Shaping a minibinder against L-dopachrome isomerase

At the very end of the target chain sits a methionine that offers a binder two things at once: a backbone to pair with and a greasy side chain to lean on. The target is L-dopachrome isomerase from the fungal family Omphalotaceae, possibly just one domain of it, and the binder is a 65-residue miniprotein. Every structure and binding effect here is computed, not measured.

Target sequence: MPTIDLKTNVPIQKTDQFILELSKLGADTLGKPEKFINVTVSTQPMTFQGTLDPAFQCTVTSLGNLDSASCARYSKAFFDHFEKTLGVKDDRGYM

Starting binder: SEEEVPVSKAEYERLVALGGDADVLEARAFKDKEDGRTLIIVRFRRPDGREFFISRIVKDDDADD

Structure prediction before any mutation:
């Protein structure tokens, strides 16, 4: 069962909508039925490269095999999504 | 289009440190020729055999924002 854990220092205004959109992105991106996707989001202080500017850390856990081409595709999809929804520049996050 | 490029030593060491005790399986970097952004990916294997990856996008001149 894939899990998606997002940690960020950016406040999220419509949390329910944000989580549901991330769940659908996860299902579409990972190629799994959405009923198998778990999403958690937390907002807390964090630093990235020594500053408190907007940033994120997102952990995707899966029991399946990961190859580099798939990981690149996943990363771009998630980085793009977080820039659109959180306004975090894509060079201020880890996936 | 994308082009595979060498992973810089600084970014390799930074991402490997984030993987903790996991073994490094592979490190690759892909540069987008159109916007100059580089996606760096390191794949890891935990001691229990589970795999994960850590990735970061860097921009020209390694700027953070």
């Amino acid at each position: 069962m894939p899990t998606i854990d997002l940690k960020t220092n950016v406040p999220i205004q419509k949390t329910d909508q944000f989580i549901l959109e991330l769940s659908k992105l996860g299902a579409d991106t990972l190629g799994k039925p959405e009923k198998f996707i778990n999403v958690t989001v937390s907002t807390q202080p964090m630093t990235f490269q020594g500053t408190l500017d907007p940033a994120f850390q997102c952990t995707v856990t899966s029991l399946g095999n990961l190859d580099s081409a798939s990981c690149a595709r996943y990363s771009k999809a998630f980085f793009d999504h977080f820039e659109k929804t959180l306004g975090v520049k894509d060079d201020r996050g880890y996936m | 289009s994308e082009e595979e490029v060498p992973v810089s030593k600084a970014e390799y060491e930074r991402l490997v440190a984030l993987g903790g005790d996991a073994d490094v399986l592979e490190a690759r970097a892909f540069k987008d020729k159109e916007d100059g952004r580089t996606l760096i990916i390191v794949r890891f294997r935990r001691p229990d055999g589970r795999e994960f990856f850590i990735s970061r996008i860097v921009k020209d001149d390694d700027a953070d924002d």

That methionine is Met95, and binder Ser55, on strand 4, forms a backbone hydrogen bond with it. The binder's sheet lies across a target helix bearing Ser68, Cys71, Ala72, Ser75 and Lys76, while binder Leu15 and Leu18 cover target Tyr94. Salt bridges reach the target's Lys76, Asp90 and Asp91. Each trial alters the best binder so far, called the working design, and is compared with it.

If Arg14Glu and Ala63Glu are introduced into the binder, predicted binding stays about the same. In helix 1, Arg14 only grazes target Gln49 and Tyr94, whereas glutamate hydrogen bonds to Tyr94. Loop position 63 has no lasting contact either way. The new bond brings no evident benefit, and neither substitution is kept.

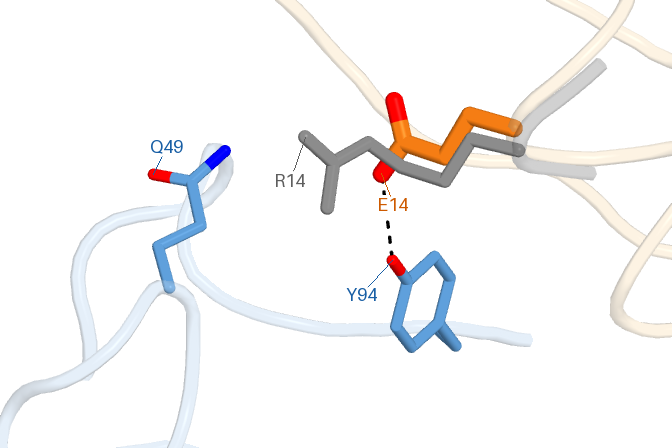
Arg14Glu beside target Gln49 and Tyr94, with the old side chain in gray, the new one in orange and target residues in blue. In every panel, a dashed line is a polar contact in that particular model; the text goes by what most predictions agree on, which may be fewer bonds.

The second trial tests Ile41Gln, and the computed effect is inconsequential. Ile41, on strand 3, rests against target Cys71 and Ala72. Glutamine instead hydrogen bonds to the backbone of target Ser68 and Ala72, so polar bonding may roughly repay the lost nonpolar contact. The working design keeps isoleucine.

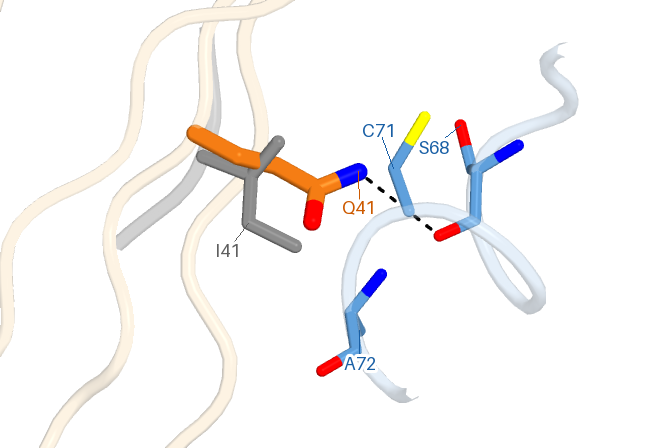
Ile41Gln with target Ser68, Cys71 and Ala72.

With Leu39Gln and Ser55Asn, predicted affinity falls. Leu39, on strand 3, normally lies over target Ala72, Ser75 and Lys76, while Ser55 bonds to target Ser75 as well as Met95. The variant cannot be placed reliably on the target, so its contacts are unknown. Making a packing residue polar could hurt, as could crowding the serine's small space. Both substitutions are dropped.

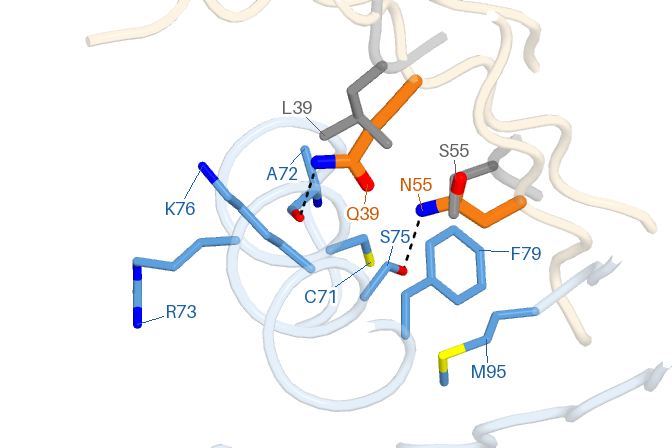
Ser55Asn and Leu39Gln among target residues including Ala72, Ser75, Lys76 and Met95.

If Arg43Asn and Ile54Arg go in together, binding is predicted to improve greatly. On strand 3, Arg43 hydrogen bonds to the backbone of target Leu66. The shorter asparagine bonds to target Ser68 instead, and binder Glu51 takes over the Leu66 backbone. On strand 4, Ile54 scarcely reaches target Tyr94 and Met95, but arginine settles against Met95, plausibly helped by its long, flexible stem. Either substitution could account for the gain, and both enter the working design.

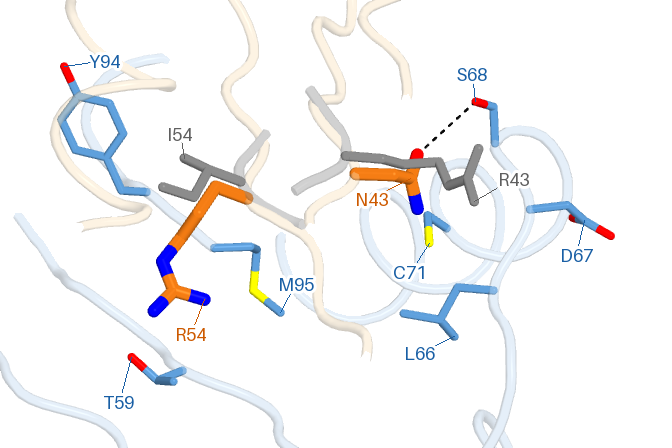
Arg43Asn and Ile54Arg with target residues including Leu66, Ser68, Tyr94 and Met95.

For the variant carrying Glu2Leu and Arg54His, the predicted verdict is detrimental. Glu2, on strand 1, forms a salt bridge with target Lys76, and leucine offers no steady contact in its place. Histidine stays against target Met95 and even adds a hydrogen bond to its backbone. The lost charge pair is a reasonable suspect, though the trial does not separate the two changes. Neither is kept.

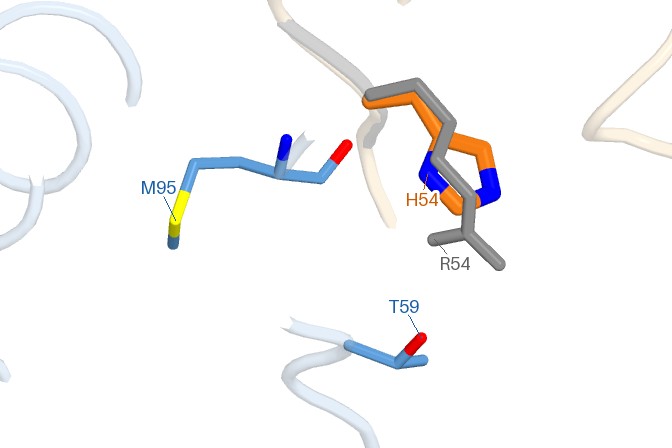
Arg54His beside target Thr59 and Met95.

With Glu13Arg, Ile41Val, Arg56Ser and Lys59Arg, modelled affinity rises. Position 13, in helix 1, stays out of steady contact. Val41 covers target Cys71 and Ala72 as isoleucine does, with one carbon fewer. On strand 4, Ser56 keeps the old arginine's contact with target Tyr94 but gives up target Phe48, while Arg59 stays against target Asp91 and moves its salt bridge from there to Asp90.

Nearby, binder Phe30 now meets target Ala72 and binder Leu39 reaches target Phe79, although binder Phe53 loses touch with Met95. The sheet may be seating better on the helix, but no single substitution can claim the credit. All four are carried forward.

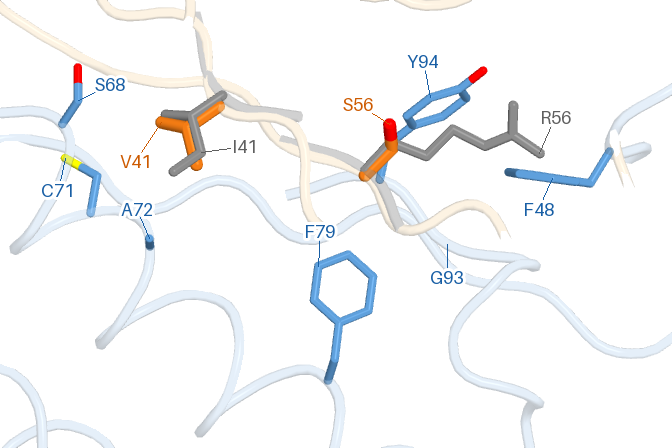
Arg56Ser and Ile41Val with target residues including Phe48, Cys71, Ala72 and Tyr94.

If Glu2Asn and Arg54Lys are introduced, binding is expected to weaken. Asn2 still reaches target Lys76, but through a neutral hydrogen bond instead of a salt bridge. Lys54 keeps the contact with target Met95 and adds a hydrogen bond to target Thr59. This again fits a preference for negative charge at position 2, yet it fits a preference for arginine at 54 equally well. The working design is unchanged.

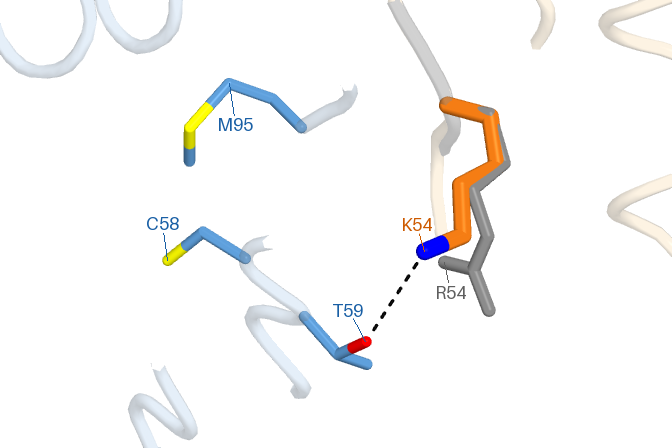
Arg54Lys with target Cys58, Thr59 and Met95.

The eighth trial combines Arg37Lys, Ser55Thr, Ser56Leu and Ile57Arg, and the computed effect is strongly detrimental. Arg37, on strand 3, bridges both Asp80 and Asp90 of the target, a job suited to its broad guanidinium group, whereas lysine merely brushes Asp91. On strand 4, Thr55 and Leu56 retain their predecessors' partners. Arg57 gains a salt bridge to Asp90 but abandons isoleucine's contact with target Phe79.

Binder Glu2 and Leu39 also let go of target Lys76, and binder Leu15 leaves Tyr94. The damage may come from several of these losses together, and all four substitutions are discarded.

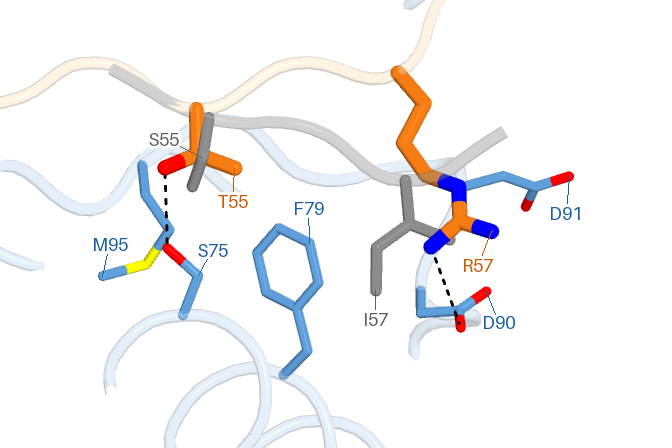
Ser55Thr and Ile57Arg with target Ser75, Phe79, Asp90, Asp91 and Met95.

With Ala63Leu, predicted affinity stays about where it was. Neither side chain at this binder loop position holds on to the target, so the extra hydrophobic surface presumably has nothing to bury itself against. Binder Glu51 stops resting on target Leu66, at no clear cost. Alanine stays.

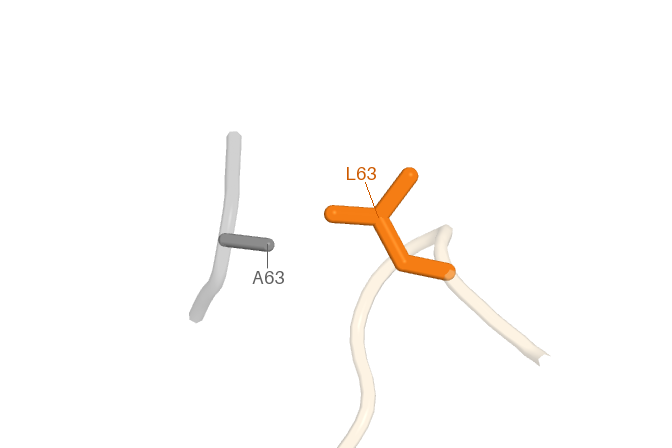
Ala63Leu, with the old binder laid onto the new pose and no target residue near enough to draw.

If the binder takes on Glu2Gln, Arg14Ala, Phe53Gln and Arg54Gln, predicted binding weakens sharply. In the working design, Phe53 on strand 4 nestles among target Leu63, Leu66, Cys71 and Tyr74, a largely nonpolar patch that should suit glutamine poorly. The substitutions also remove the charge facing target Lys76 and the arginine lying on Met95, while Arg14 has little contact to lose. No trustworthy complex emerges for this variant, so any explanation rests on the old contacts alone. None of the four is kept.

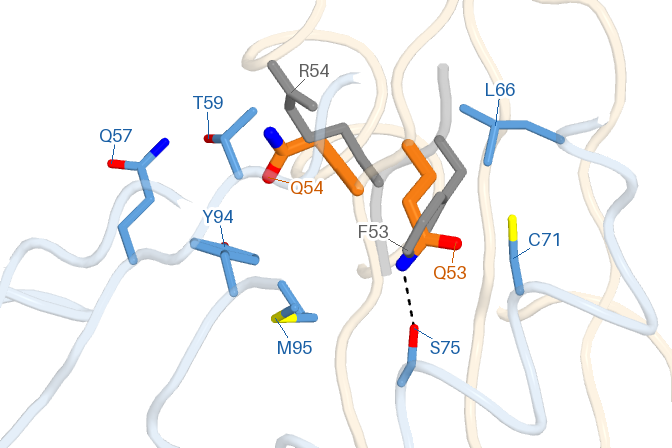
Phe53Gln and Arg54Gln with target residues including Thr59, Leu66, Cys71 and Met95.

Phe30Gln, tried alone, is predicted to be highly detrimental. On strand 2, the phenylalanine ring covers target Ala72, which glutamine hardly reaches. Alanine's tiny side chain leaves a shallow spot on a helix, and a broad ring probably fills it well. The effects also spread: binder Glu26 and Asn43 lose their hydrogen bonds to target Ser68, and binder Arg37 loses its bridge to Asp80. New contacts, including a bond from binder Glu11 to target Tyr94, evidently do not compensate. Phe30 remains.

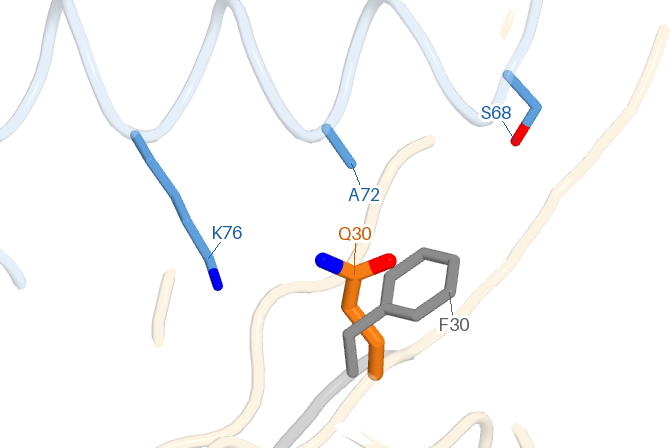
Phe30Gln with target Ser68, Ala72 and Lys76.

With Val41Phe and Ile57Lys, computed affinity falls steeply. Phe41 lies on target Ser68 and Cys71 instead of Cys71 and Ala72. Meanwhile binder Phe30 comes off Ala72, Asn43 off Ser68 and Arg37 off Asp80, as though the bulky ring were displacing its neighbours. Lys57 preserves the contacts with target Phe79 and Asp90 and adds a salt bridge to the latter, although a charge at this packing position may carry its own cost. The blame cannot be divided, and both are rejected.

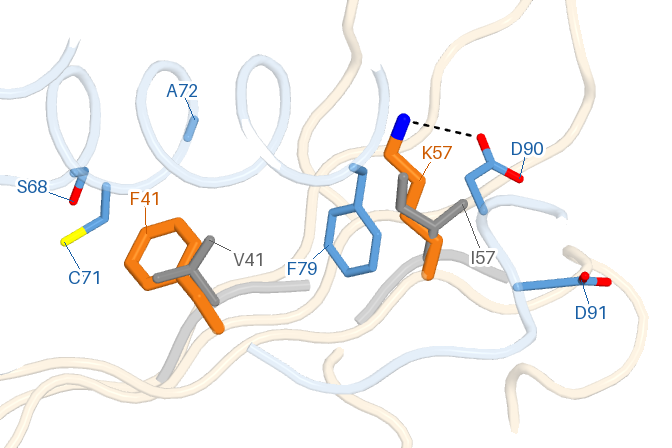
Ile57Lys and Val41Phe with target residues including Ser68, Cys71, Ala72, Phe79 and Asp90.

If Asp35Lys is introduced, modelled binding improves. Asp35 sits in a binder loop with no stable partner on the target, whereas lysine forms a salt bridge with target Asp80. Reversing the charge probably helps because this part of the target is acidic. Elsewhere, binder Phe53 regains Met95 and Glu2 packs against Lys76, while Leu39 slips off Phe79. This gain belongs to a single substitution, and Lys35 joins the working design.

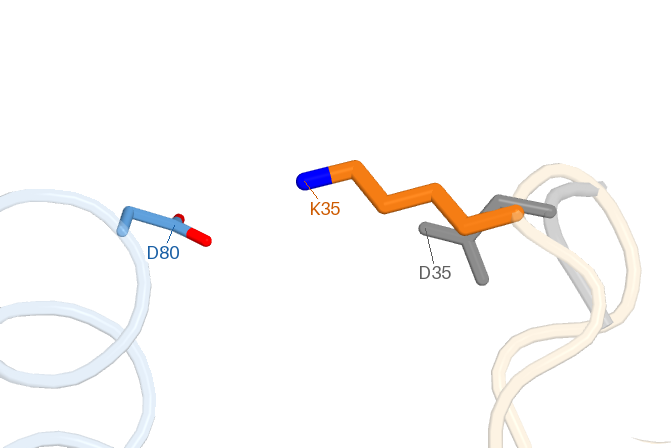
Asp35Lys beside target Asp80.

The next trial puts Phe30Gln into this updated design, and the predicted verdict is severely detrimental. This time glutamine finds a partner, lying against target Lys76 and hydrogen bonding to it. However, the ring's cover over target Ala72 is gone, and binder Asn43 again loses its bond to Ser68. Large losses in two backgrounds suggest that glutamine cannot stand in for the ring's packing, so phenylalanine is retained.

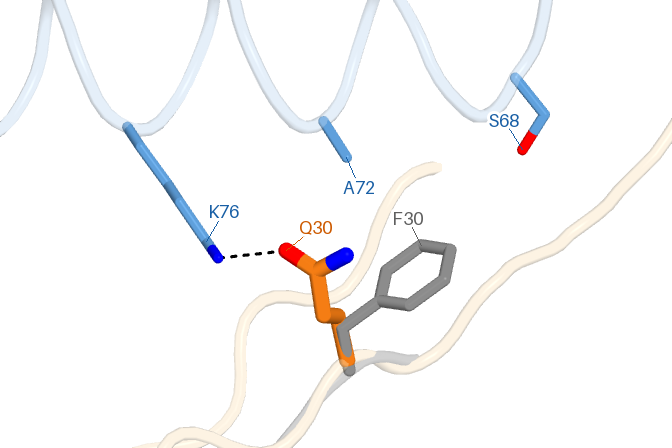
Phe30Gln shown near target Ser68, Ala72 and Lys76.

With Ile40Val, expected affinity is essentially unchanged. Position 40 lies on strand 3 between two interface residues, yet neither side chain there engages the target. Side chains alternate faces along a strand, so this one probably points away. The working design keeps Ile40.

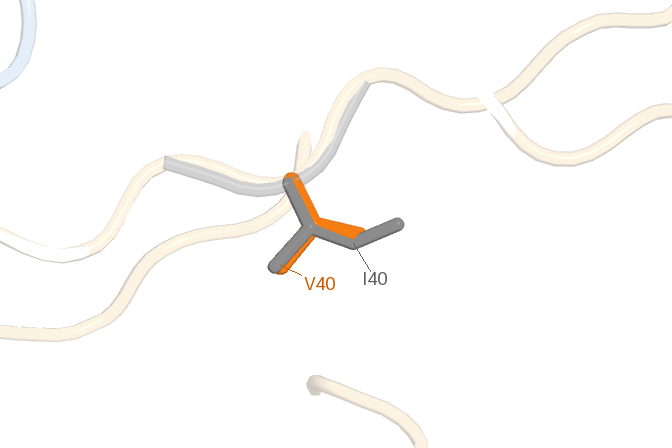
Ile40Val, with no target residue close enough to be shown.

If Phe53Leu is introduced, binding is predicted to weaken. The phenylalanine touches target Leu63, Leu66, Cys71, Tyr74 and Met95, while leucine reaches only Cys71. Being hydrophobic is apparently not enough here, since spanning the patch seems to take the breadth of a ring. Phe53 stays.

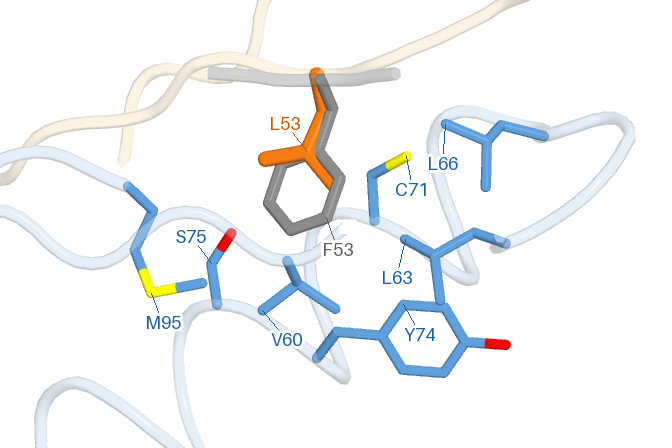
Phe53Leu with target residues including Leu63, Leu66, Cys71, Tyr74 and Met95.

The best design overall is therefore the one from the thirteenth trial. It carries Glu13Arg, Asp35Lys, Ile41Val, Arg43Asn, Ile54Arg, Arg56Ser and Lys59Arg. Its interface is modelled with confidence, and it is predicted to bind far better than the starting binder.

Final binder: SEEEVPVSKAEYRRLVALGGDADVLEARAFKDKEKGRTLIVVNFRRPDGREFFRSSIVRDDDADD

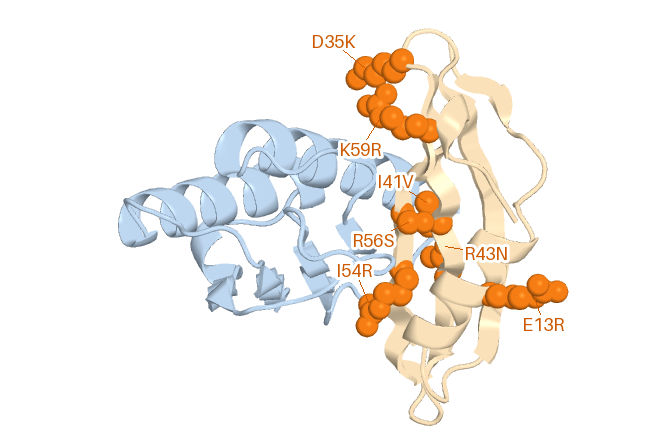
The whole final complex, with the target in pale blue, the binder in pale orange and side chains that differ from the start as orange spheres.

Against this target, the predictions favor a nonpolar centre anchored by two binder rings, Phe30 over target Ala72 and Phe53 in the patch around target Leu66, Cys71 and Tyr74. Both are backed by single substitutions. Around them, on evidence mostly from combined changes, they favor modest aliphatic side chains at binder positions 39, 41 and 57, though 41 tolerates glutamine. The best design also keeps a small serine at 55, paired with the Met95 backbone, and leucines at 15 and 18 over Tyr94.

At the rim, the predictions favor matched charges: most clearly Lys35, along with Arg37 and Arg59, facing the target's Asp80, Asp90 and Asp91, and probably Glu2 facing Lys76. Binder Asn43, bonded to target Ser68, and Arg54 are favored as a pair, although Arg54 is not among the steady contacts of the final complex. The changes to avoid are shrinking either ring or making it polar and, less certainly, adding a bulky ring at 41 or a positive charge at 57. An extra hydrogen bond or salt bridge is no promise of better predicted binding, especially when packing is lost along the way.